# Tuning an antibody against a bacterial GIY-YIG protein

The target is a bacterial GIY-YIG domain-containing protein, and the binder is an antibody Fv. All structures and outcomes here are computed, not measured.

Target sequence: MDTWNVYMVRCSDSSLYTGIAMDVARRVGEHNTNDVLAARYTRARRPVTLVYQEKYDTRSEASIREYEIKQMGRKEKLMLLDAHLALK

Starting design: VH: QVQLVESGGGVVKPGGSLRVSCVVSGFNFNVYRMHWVRQAPGKGLEWVSSILNNGSIKNYAESVKGRFTISRDNAKNSLYLQMNSLRAEDTAVYYCARQGFGDGSLFAFDPWGQGTLVTVSS VL: QAVVTQPPSVSGAPGQRVIISCTGSGSNNLGGNSVHWYQQLPGTAPKLLIYGNNKRPSGVPDRFSGSKSGTSASLAITGLQAEDEADYYCQSFENSFVLVFGGGTKLTVL

This is the structural model for those sequences.
Amino acid sequence: MDTWNVYMVRCSDSSLYTGIAMDVARRVGEHNTNDVLAARYTRARRPVTLVYQEKYDTRSEASIREYEIKQMGRKEKLMLLDAHLALK
Amino acid sequence: QVQLVESGGGVVKPGGSLRVSCVVSGFNFNVYRMHWVRQAPGKGLEWVSSILNNGSIKNYAESVKGRFTISRDNAKNSLYLQMNSLRAEDTAVYYCARQGFGDGSLFAFDPWGQGTLVTVSS
Amino acid sequence: QAVVTQPPSVSGAPGQRVIISCTGSGSNNLGGNSVHWYQQLPGTAPKLLIYGNNKRPSGVPDRFSGSKSGTSASLAITGLQAEDEADYYCQSFENSFVLVFGGGTKLTVL
């Protein structure tokens, strides 16, 4: 069963970027080092650091959640980061 | 302590209108998608409506489209369901529910309120 | 139209194991979507029992377990107790954000 992840990275300008990936570590590496595969947003704002991750059993669920997070303002996204840290 | 408290239920005649409310506490309301679910007396659960955390996207069951409107006021930690053109089959306990996220809990409901009874009767 | 089917009732004696099925058909065959389970004790609001097919929220005993295979999901209850007498609902969703509950299963403890 494939695992899909919704993740956020903090960029060099302190902005937050949301994406989905099966392998988050590989994808964050691409954002930082691969000029073809990195998103334009993150490439322009390197380095990026993983700060948030949620796991899902399907790409569809991850995509729905990515959309929900992208509709949040910065304050709401920071509340997610705080809750994630509290759980660790 | 996480709490969801519904109110506004009552008796109304067919064709009438009623608004039910859900006041929440104990969590960051504005990061959660919220739902209404109803249960007619002696019957099963029926999903009614959902609203995205910022209010921008609303979804409705076919049985209520055009008659019910979901809304939220994040500053007041409140969720609403405006019910117009009410019918006898809308008689039910109306629950508000918080949608989960992460760890596979998307579209899972936890917690639920205790519900408010709406009776549509001549 | 999505249809999610549960047996209307199941029964078991104290200490036994019971299984409640949840089968999708029509537009929602459960194949790509997670299934969640709720317990509704008489006169109370539903409570989340199992989410994401097989995960238990904090406070739910491990004698409750869930599984999913193809178009079917199951809730298993082992070590059946009198307080398990309740209605049980499975629930899933569609690509269009339409949610659907099964019709519910009444569990009777004999």
């Amino acid at each position: 069963m494939d695992t899909w992840n919704v993740y956020m990275v903090r960029c060099s300008d302190s902005s937050l970027y949301t994406g989905i990936a099966m392998d988050v570590a590989r994808r964050v590496g691409e954002h930082n080092t691969n000029d073809v595969l990195a998103a334009r947003y993150t490439r322009a704002r390197r380095p990026v650091t993983l700060v948030y991750q949620e796991k899902y059993d399907t790409r569809s669920e991850a995509s729905i959640r990515e959309y929900e997070i992208k509709q949040m303002g910065r304050k709401e996204k920071l509340m997610l980061l705080d809750a994630h840290l509290a759980l660790k | 302590q996480v709490q969801l408290v519904e109110s506004g239920g009552g008796v109304v005649k067919p064709g009438g209108s009623l608004r039910v409310s859900c006041v929440v506490s104990g969590f960051n309301f504005n990061v959660y998608r919220m739902h209404w679910v109803r249960q007619a007396p002696g019957k099963g659960l029926e999903w009614v409506s959902s609203i995205l955390n910022n209010g921008s996207i609303k979804n409705y069951a076919e049985s209520v489209k055009g008659r019910f409107t979901i809304s939220r006021d994040n500053a007041k930690n409140s969720l609403y369901l405006q019910m117009n053109s009410l019918r006898a089959e809308d008689t039910a306990v109306y629950y508000c529910a918080r949608q989960g996220f992460g760890d596979g809990s998307l579209f899972a409901f936890d917690p639920w309120g205790q519900g408010t009874l709406v009776t549509v009767s001549s | 139209q999505a249809v999610v089917t549960q047996p209307p009732s199941v029964s078991g004696a104290p200490g036994q194991r019971v299984i409640i099925s949840c089968t999708g058909s029509g537009s929602n065959n459960l194949g790509g979507n997670s299934v969640h389970w709720y317990q509704q004790l008489p006169g109370t609001a539903p409570k989340l029992l199992i989410y994401g097919n097989n995960k238990r929220p904090s406070g739910v005993p491990d004698r409750f377990s869930g599984s999913k295979s193809g178009t079917s999901a199951s809730l298993a209850i082992t070590g059946l107790q009198a307080e398990d007498e309740a209605d049980y609902y499975c629930q899933s969703f569609e690509n269009s954000f339409v949610l659907v509950f099964g019709g519910g299963t009444k569990l009777t403890v004999l």

Numbering is sequential along each chain. Heavy-chain CDR-H3 lies along the target strand at Lys55 and Tyr56, while its Phe101, Leu106 and Phe107 rest on neighbouring helices. Heavy-chain Arg33 and Gln99 hold target Glu68, and light-chain Ser34 and Phe93 meet target Glu61. Each step changes the best design so far, called the parent.

## Step 1

Problem: Can I order heavy-chain N54R+G104Y without worrying about losing binding?

Solution: Yes, predicted binding improves. Heavy-chain Arg54 forms a salt bridge with target Glu76. Where glycine only grazed the target, Tyr104 lies across Lys55, Tyr56 and Asp57, hydrogen-bonding to Thr3 and the Lys55 backbone. Either change could be responsible, and both carry forward.

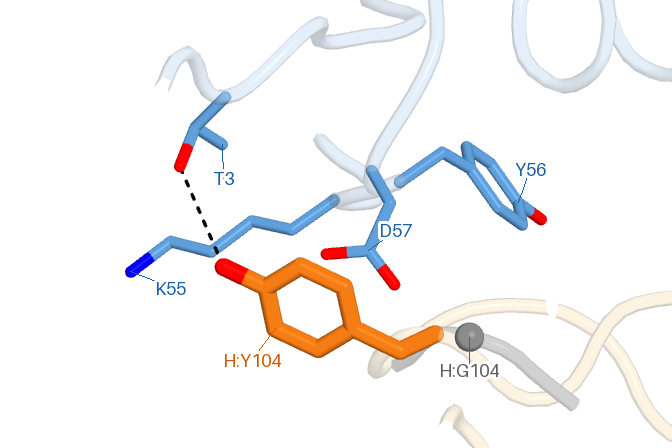
Heavy-chain G104Y, with the old residue gray, the new orange, and target Thr3, Lys55, Tyr56 and Asp57 blue. Dashes in these pictures mark polar contacts in a single prediction; the text follows the consensus of the predictions, so the two can differ.

## Step 2

Problem: Would heavy-chain R33Q+G102Y+Y104D hurt how this binder sticks?

Solution: Yes, it's predicted to hurt badly. No reliable pose emerges, so explanations are tentative. The changes remove the charge paired with target Glu68, strip a ring from the strand contact, and may crowd the space glycine occupied.

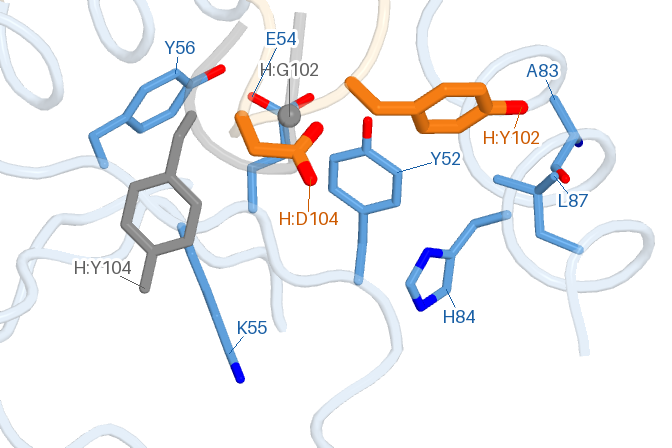
Heavy-chain G102Y+Y104D, overlaid on the parent's pose, near target Glu54, Lys55 and Tyr56.

## Step 3

Problem: Does heavy-chain F101R+F107L with light-chain S96G sacrifice binding strength?

Solution: Yes, predicted strength falls sharply. Heavy-chain Arg101 puts a positive charge beside target Arg65, where phenylalanine packed, probably causing repulsion. The other two changes each give up contact with target Ile64.

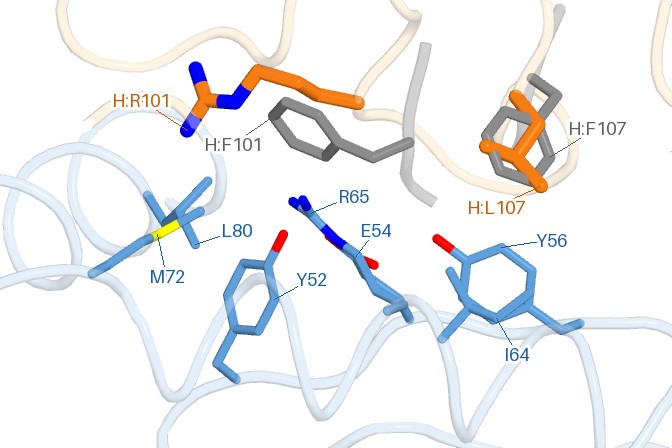
Heavy-chain F101R+F107L near target Ile64, Arg65 and Leu80.

## Step 4

Problem: Can I order heavy-chain Y104G with light-chain G32D+S96G and keep binding?

Solution: No, binding is expected to drop. Removing the tyrosine undoes its packing and hydrogen bonds along the target strand, and light-chain Gly96 leaves target Ile64. Light-chain Asp32 reaches target Thr58, apparently too little compensation.

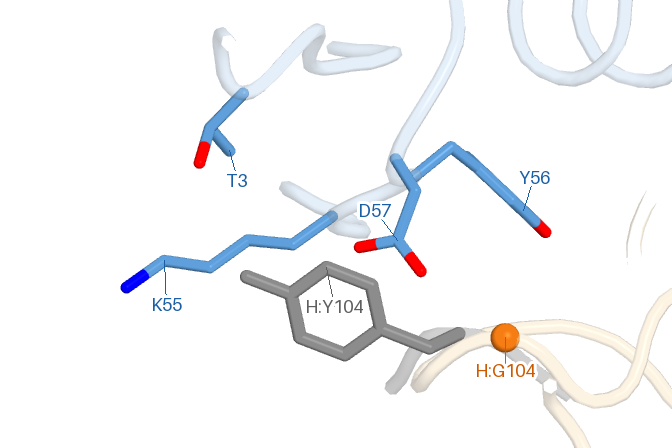
Heavy-chain Y104G beside target Thr3, Lys55, Tyr56 and Asp57.

## Step 5

Problem: Would heavy-chain G102S+L106H hurt binding?

Solution: Yes, the predicted loss is large. Leucine nestled among target Tyr56, Glu61, Ile64 and Arg65. The more polar histidine keeps Tyr56 and bonds to the Lys55 backbone instead. Although heavy-chain Ser102 reaches target Glu54, heavy-chain Tyr104 loses its backbone pairing, suggesting a disturbed loop.

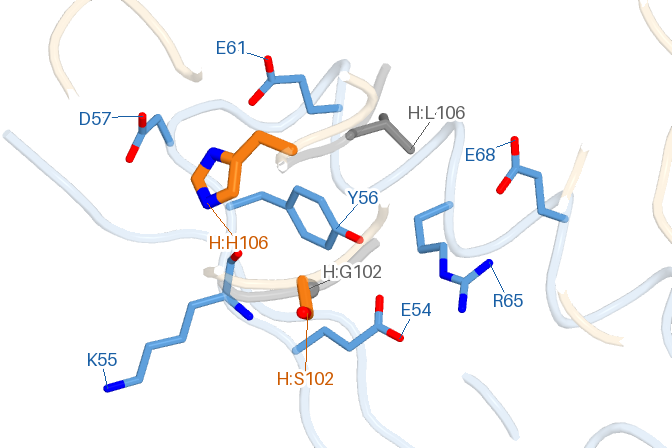
Heavy-chain G102S+L106H near target Glu54, Lys55, Tyr56 and Glu61.

## Step 6

Problem: Does heavy-chain F101Y+L106Y with light-chain S96I sacrifice strength?

Solution: Yes, modelled strength declines. Heavy-chain Tyr106 trades the helix contacts for a hydrogen bond to target Asp57, and heavy-chain Tyr104 again loses its backbone pairing. That may outweigh heavy-chain Tyr101 reaching target Glu54 and light-chain Ile96 reaching target Tyr67.

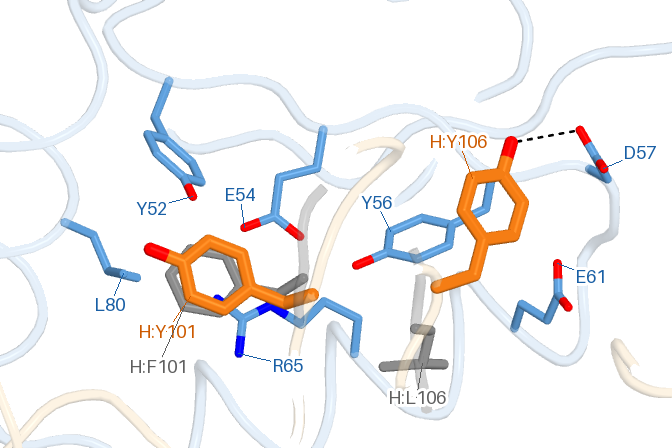
Heavy-chain F101Y+L106Y near target Tyr56, Asp57, Arg65 and Leu80.

## Step 7

Problem: Can I order heavy-chain F101Q+Y104E with light-chain S96N without losing binding?

Solution: No, predicted binding drops steeply. Glutamine only skims target Arg65 and Leu80, where the ring sat. Glutamate keeps the backbone pairing but probably repels target Asp57, and asparagine loses touch with target Ile64.

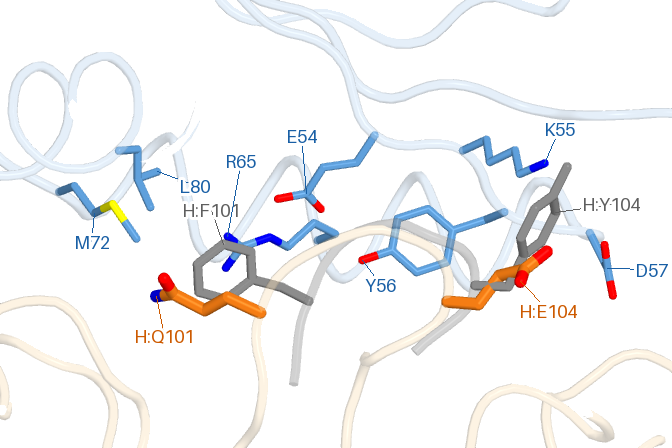
Heavy-chain F101Q+Y104E near target Lys55, Asp57, Arg65 and Leu80.

## Step 8

Problem: Would heavy-chain V31S+D103S with light-chain S34A hurt binding?

Solution: Yes, it's predicted to hurt a lot. Both new serines bond to the target backbone, but valine's packing against target Glu76 and Met79 disappears. Lacking a hydroxyl, light-chain Ala34 also forfeits side-chain hydrogen bonds to target Asp57 and Glu61.

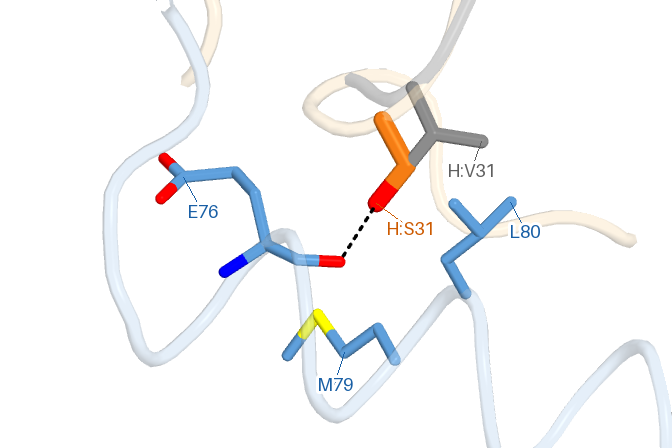
Heavy-chain V31S beside target Glu76, Met79 and Leu80.

## Step 9

Problem: Does light-chain S96I alone sacrifice strength?

Solution: Yes, computed strength falls sharply. Both serine and isoleucine touch target Ile64, while target Asp57 swaps a hydrogen bond with light-chain Asn53 for a salt bridge with light-chain Lys55. These contacts don't explain so large a loss.

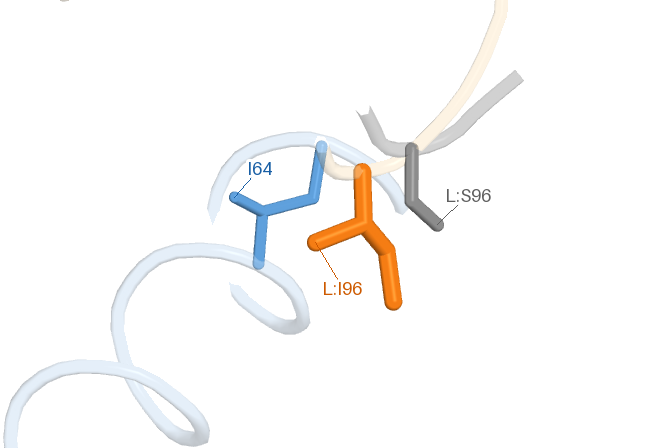
Light-chain S96I beside target Ile64.

## Step 10

Problem: Can I order heavy-chain N28G+G100S with light-chain G32R and keep binding?

Solution: Yes, binding is expected to improve. Light-chain Arg32 rests against target Thr58, which glycine hardly reached, and its charge may suit this acidic neighbourhood. Heavy-chain Gly28 largely releases target Met79 as heavy-chain Asn30 picks it up, and heavy-chain Ser100 makes no lasting contact. The credit can't be divided, and all three carry forward.

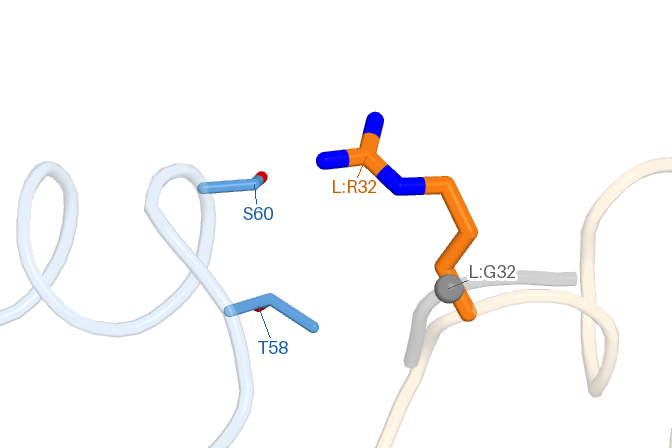
Light-chain G32R beside target Thr58 and Ser60.

## Step 11

Problem: Would heavy-chain D103V with light-chain S34A hurt binding?

Solution: Yes, a severe loss is predicted. Valine drops aspartate's hydrogen bond to the target Lys55 backbone, and alanine loses the bonds to target Glu61. The binder shifts, suggesting these polar contacts help position it.

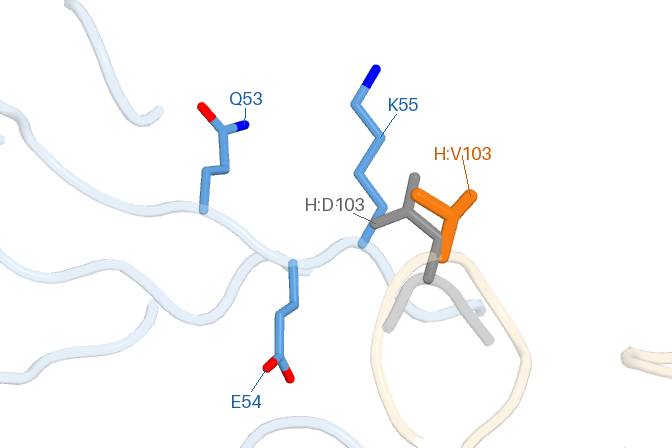
Heavy-chain D103V beside target Gln53, Glu54 and Lys55.

## Step 12

Problem: Does heavy-chain N30K+Q99H+F101Y sacrifice strength?

Solution: Yes, predicted strength is far lower. Lysine gives up asparagine's hydrogen bond to target Glu76 and approaches the like-charged target Lys75. Histidine loses glutamine's bond to target Glu68, plausibly an important anchor, and tyrosine no longer touches target Ala83.

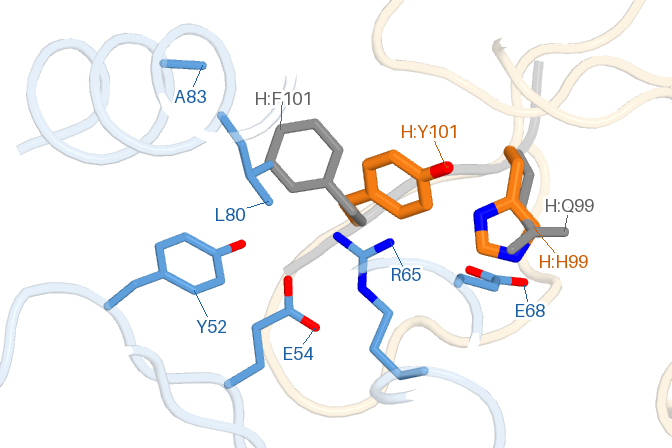
Heavy-chain Q99H+F101Y near target Arg65, Glu68, Leu80 and Ala83.

## Step 13

Problem: Can I order heavy-chain R54K without losing binding?

Solution: Yes, predicted binding holds steady. In this parent the arginine leans on target Met72 with no salt bridge, and lysine just brushes target Gln71 and Gly73. That packing seems dispensable, but with no gain, the parent stays.

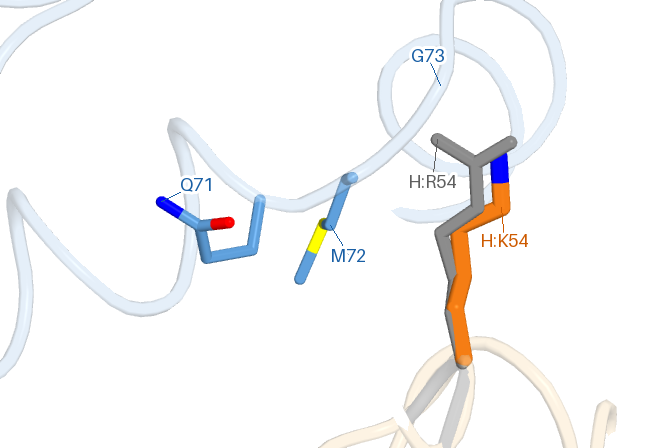
Heavy-chain R54K beside target Gln71, Met72 and Gly73.

## Step 14

Problem: Would heavy-chain F101T+Y104D hurt how this binder sticks?

Solution: Yes, it's predicted to hurt. The smaller threonine keeps target Leu80 but misses Arg65 and Ala83. Aspartate keeps none of tyrosine's strand contacts, perhaps because target Asp57 repels it.

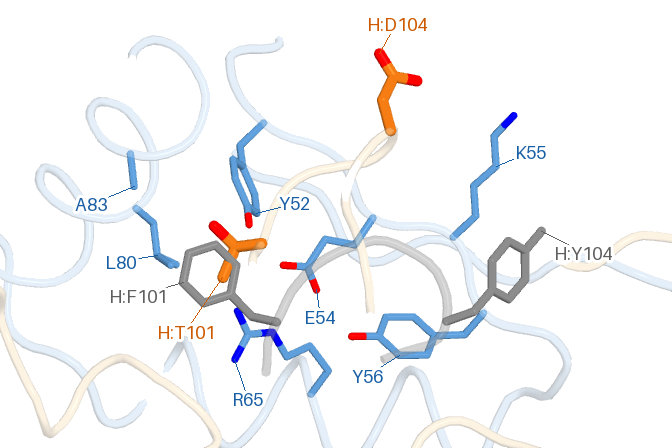
Heavy-chain F101T+Y104D near target Lys55, Tyr56, Arg65 and Leu80.

## Step 15

Problem: Does light-chain S96I sacrifice strength in the current parent?

Solution: No, predicted strength improves, and the change carries forward. Isoleucine touches target Ile64, as serine did. A hydrophobic match is plausible, but it cannot explain why the same change fared so badly in step 9. The changes from step 10 may matter, though the contacts don't show how.

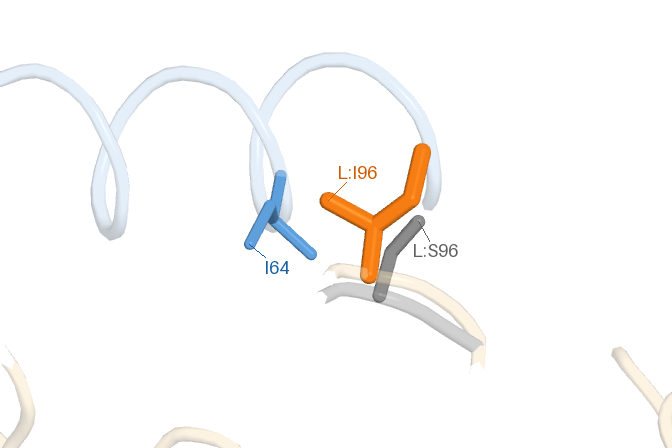
Light-chain S96I next to target Ile64.

## Step 16

Problem: Can I order light-chain F93L and keep binding?

Solution: No, binding is expected to drop. Phenylalanine spans target Glu61 and Ile64, whereas leucine only grazes Ile64. Both are hydrophobic, so the ring's reach and flat face probably make the difference.

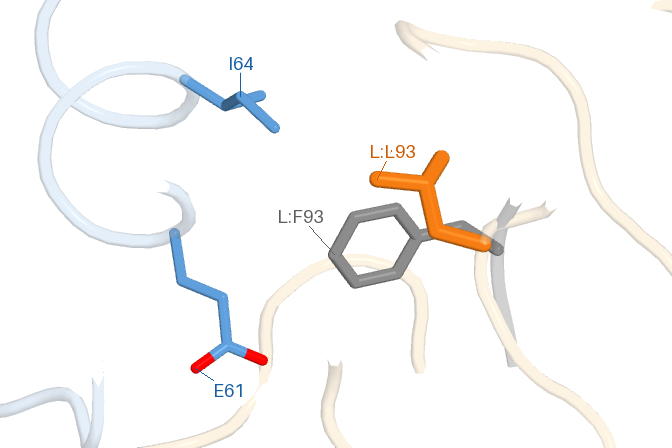
Light-chain F93L beside target Glu61 and Ile64.

## Step 17

Problem: Would heavy-chain N30K+Y104N hurt binding?

Solution: No, little effect is predicted, and the parent stays. Heavy-chain Asn104 keeps the backbone pairing with target Lys55 and hydrogen-bonds to target Asp57, perhaps making up for the lost ring. Heavy-chain Lys30 again sits near target Lys75, so that pairing alone probably doesn't explain step 12.

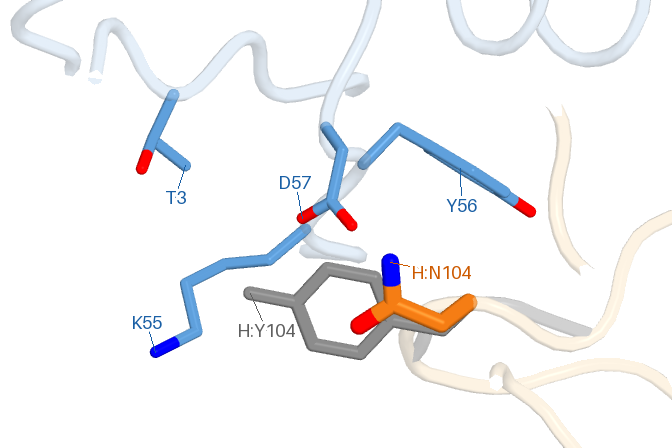
Heavy-chain Y104N beside target Thr3, Lys55, Tyr56 and Asp57.

## What this target wants

The best design comes from step 15 and carries heavy-chain N28G+N54R+G100S+G104Y with light-chain G32R+S96I. Its interface is confidently modelled, and its predicted binding is far better than the start's.

Final design: VH: QVQLVESGGGVVKPGGSLRVSCVVSGFGFNVYRMHWVRQAPGKGLEWVSSILNRGSIKNYAESVKGRFTISRDNAKNSLYLQMNSLRAEDTAVYYCARQSFGDYSLFAFDPWGQGTLVTVSS VL: QAVVTQPPSVSGAPGQRVIISCTGSGSNNLGRNSVHWYQQLPGTAPKLLIYGNNKRPSGVPDRFSGSKSGTSASLAITGLQAEDEADYYCQSFENIFVLVFGGGTKLTVL

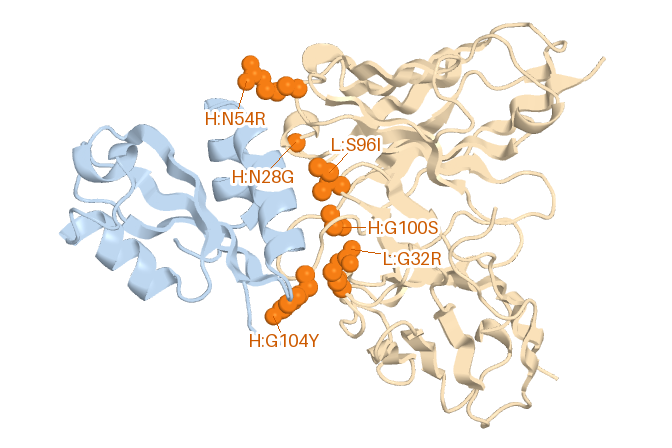
The final complex, with the target pale blue, the binder pale orange, and side chains that differ from the start as orange spheres.

Along the target strand, the predictions favor hydrogen bonds to the Lys55 backbone from heavy-chain Asp103 and position 104. Tyrosine suits 104 and asparagine appears tolerated, while variants introducing glycine or an acid there fare worse.

On the helices, they favor hydrophobic packing: heavy-chain Val31 and Phe101 around target Leu80, and heavy-chain Leu106 and Phe107 with light-chain Phe93 around target Ile64. Of these, only Phe93 is tested alone. Light-chain Ile96 helps in just one of the two parents where it is the sole change.

They also favor polar partners for the target's acids: heavy-chain Arg33 and Gln99 for Glu68, and light-chain Ser34 for Glu61. They argue against removing those partners, shrinking the phenylalanines, or placing a positive charge by target Arg65 or a negative one by target Asp57.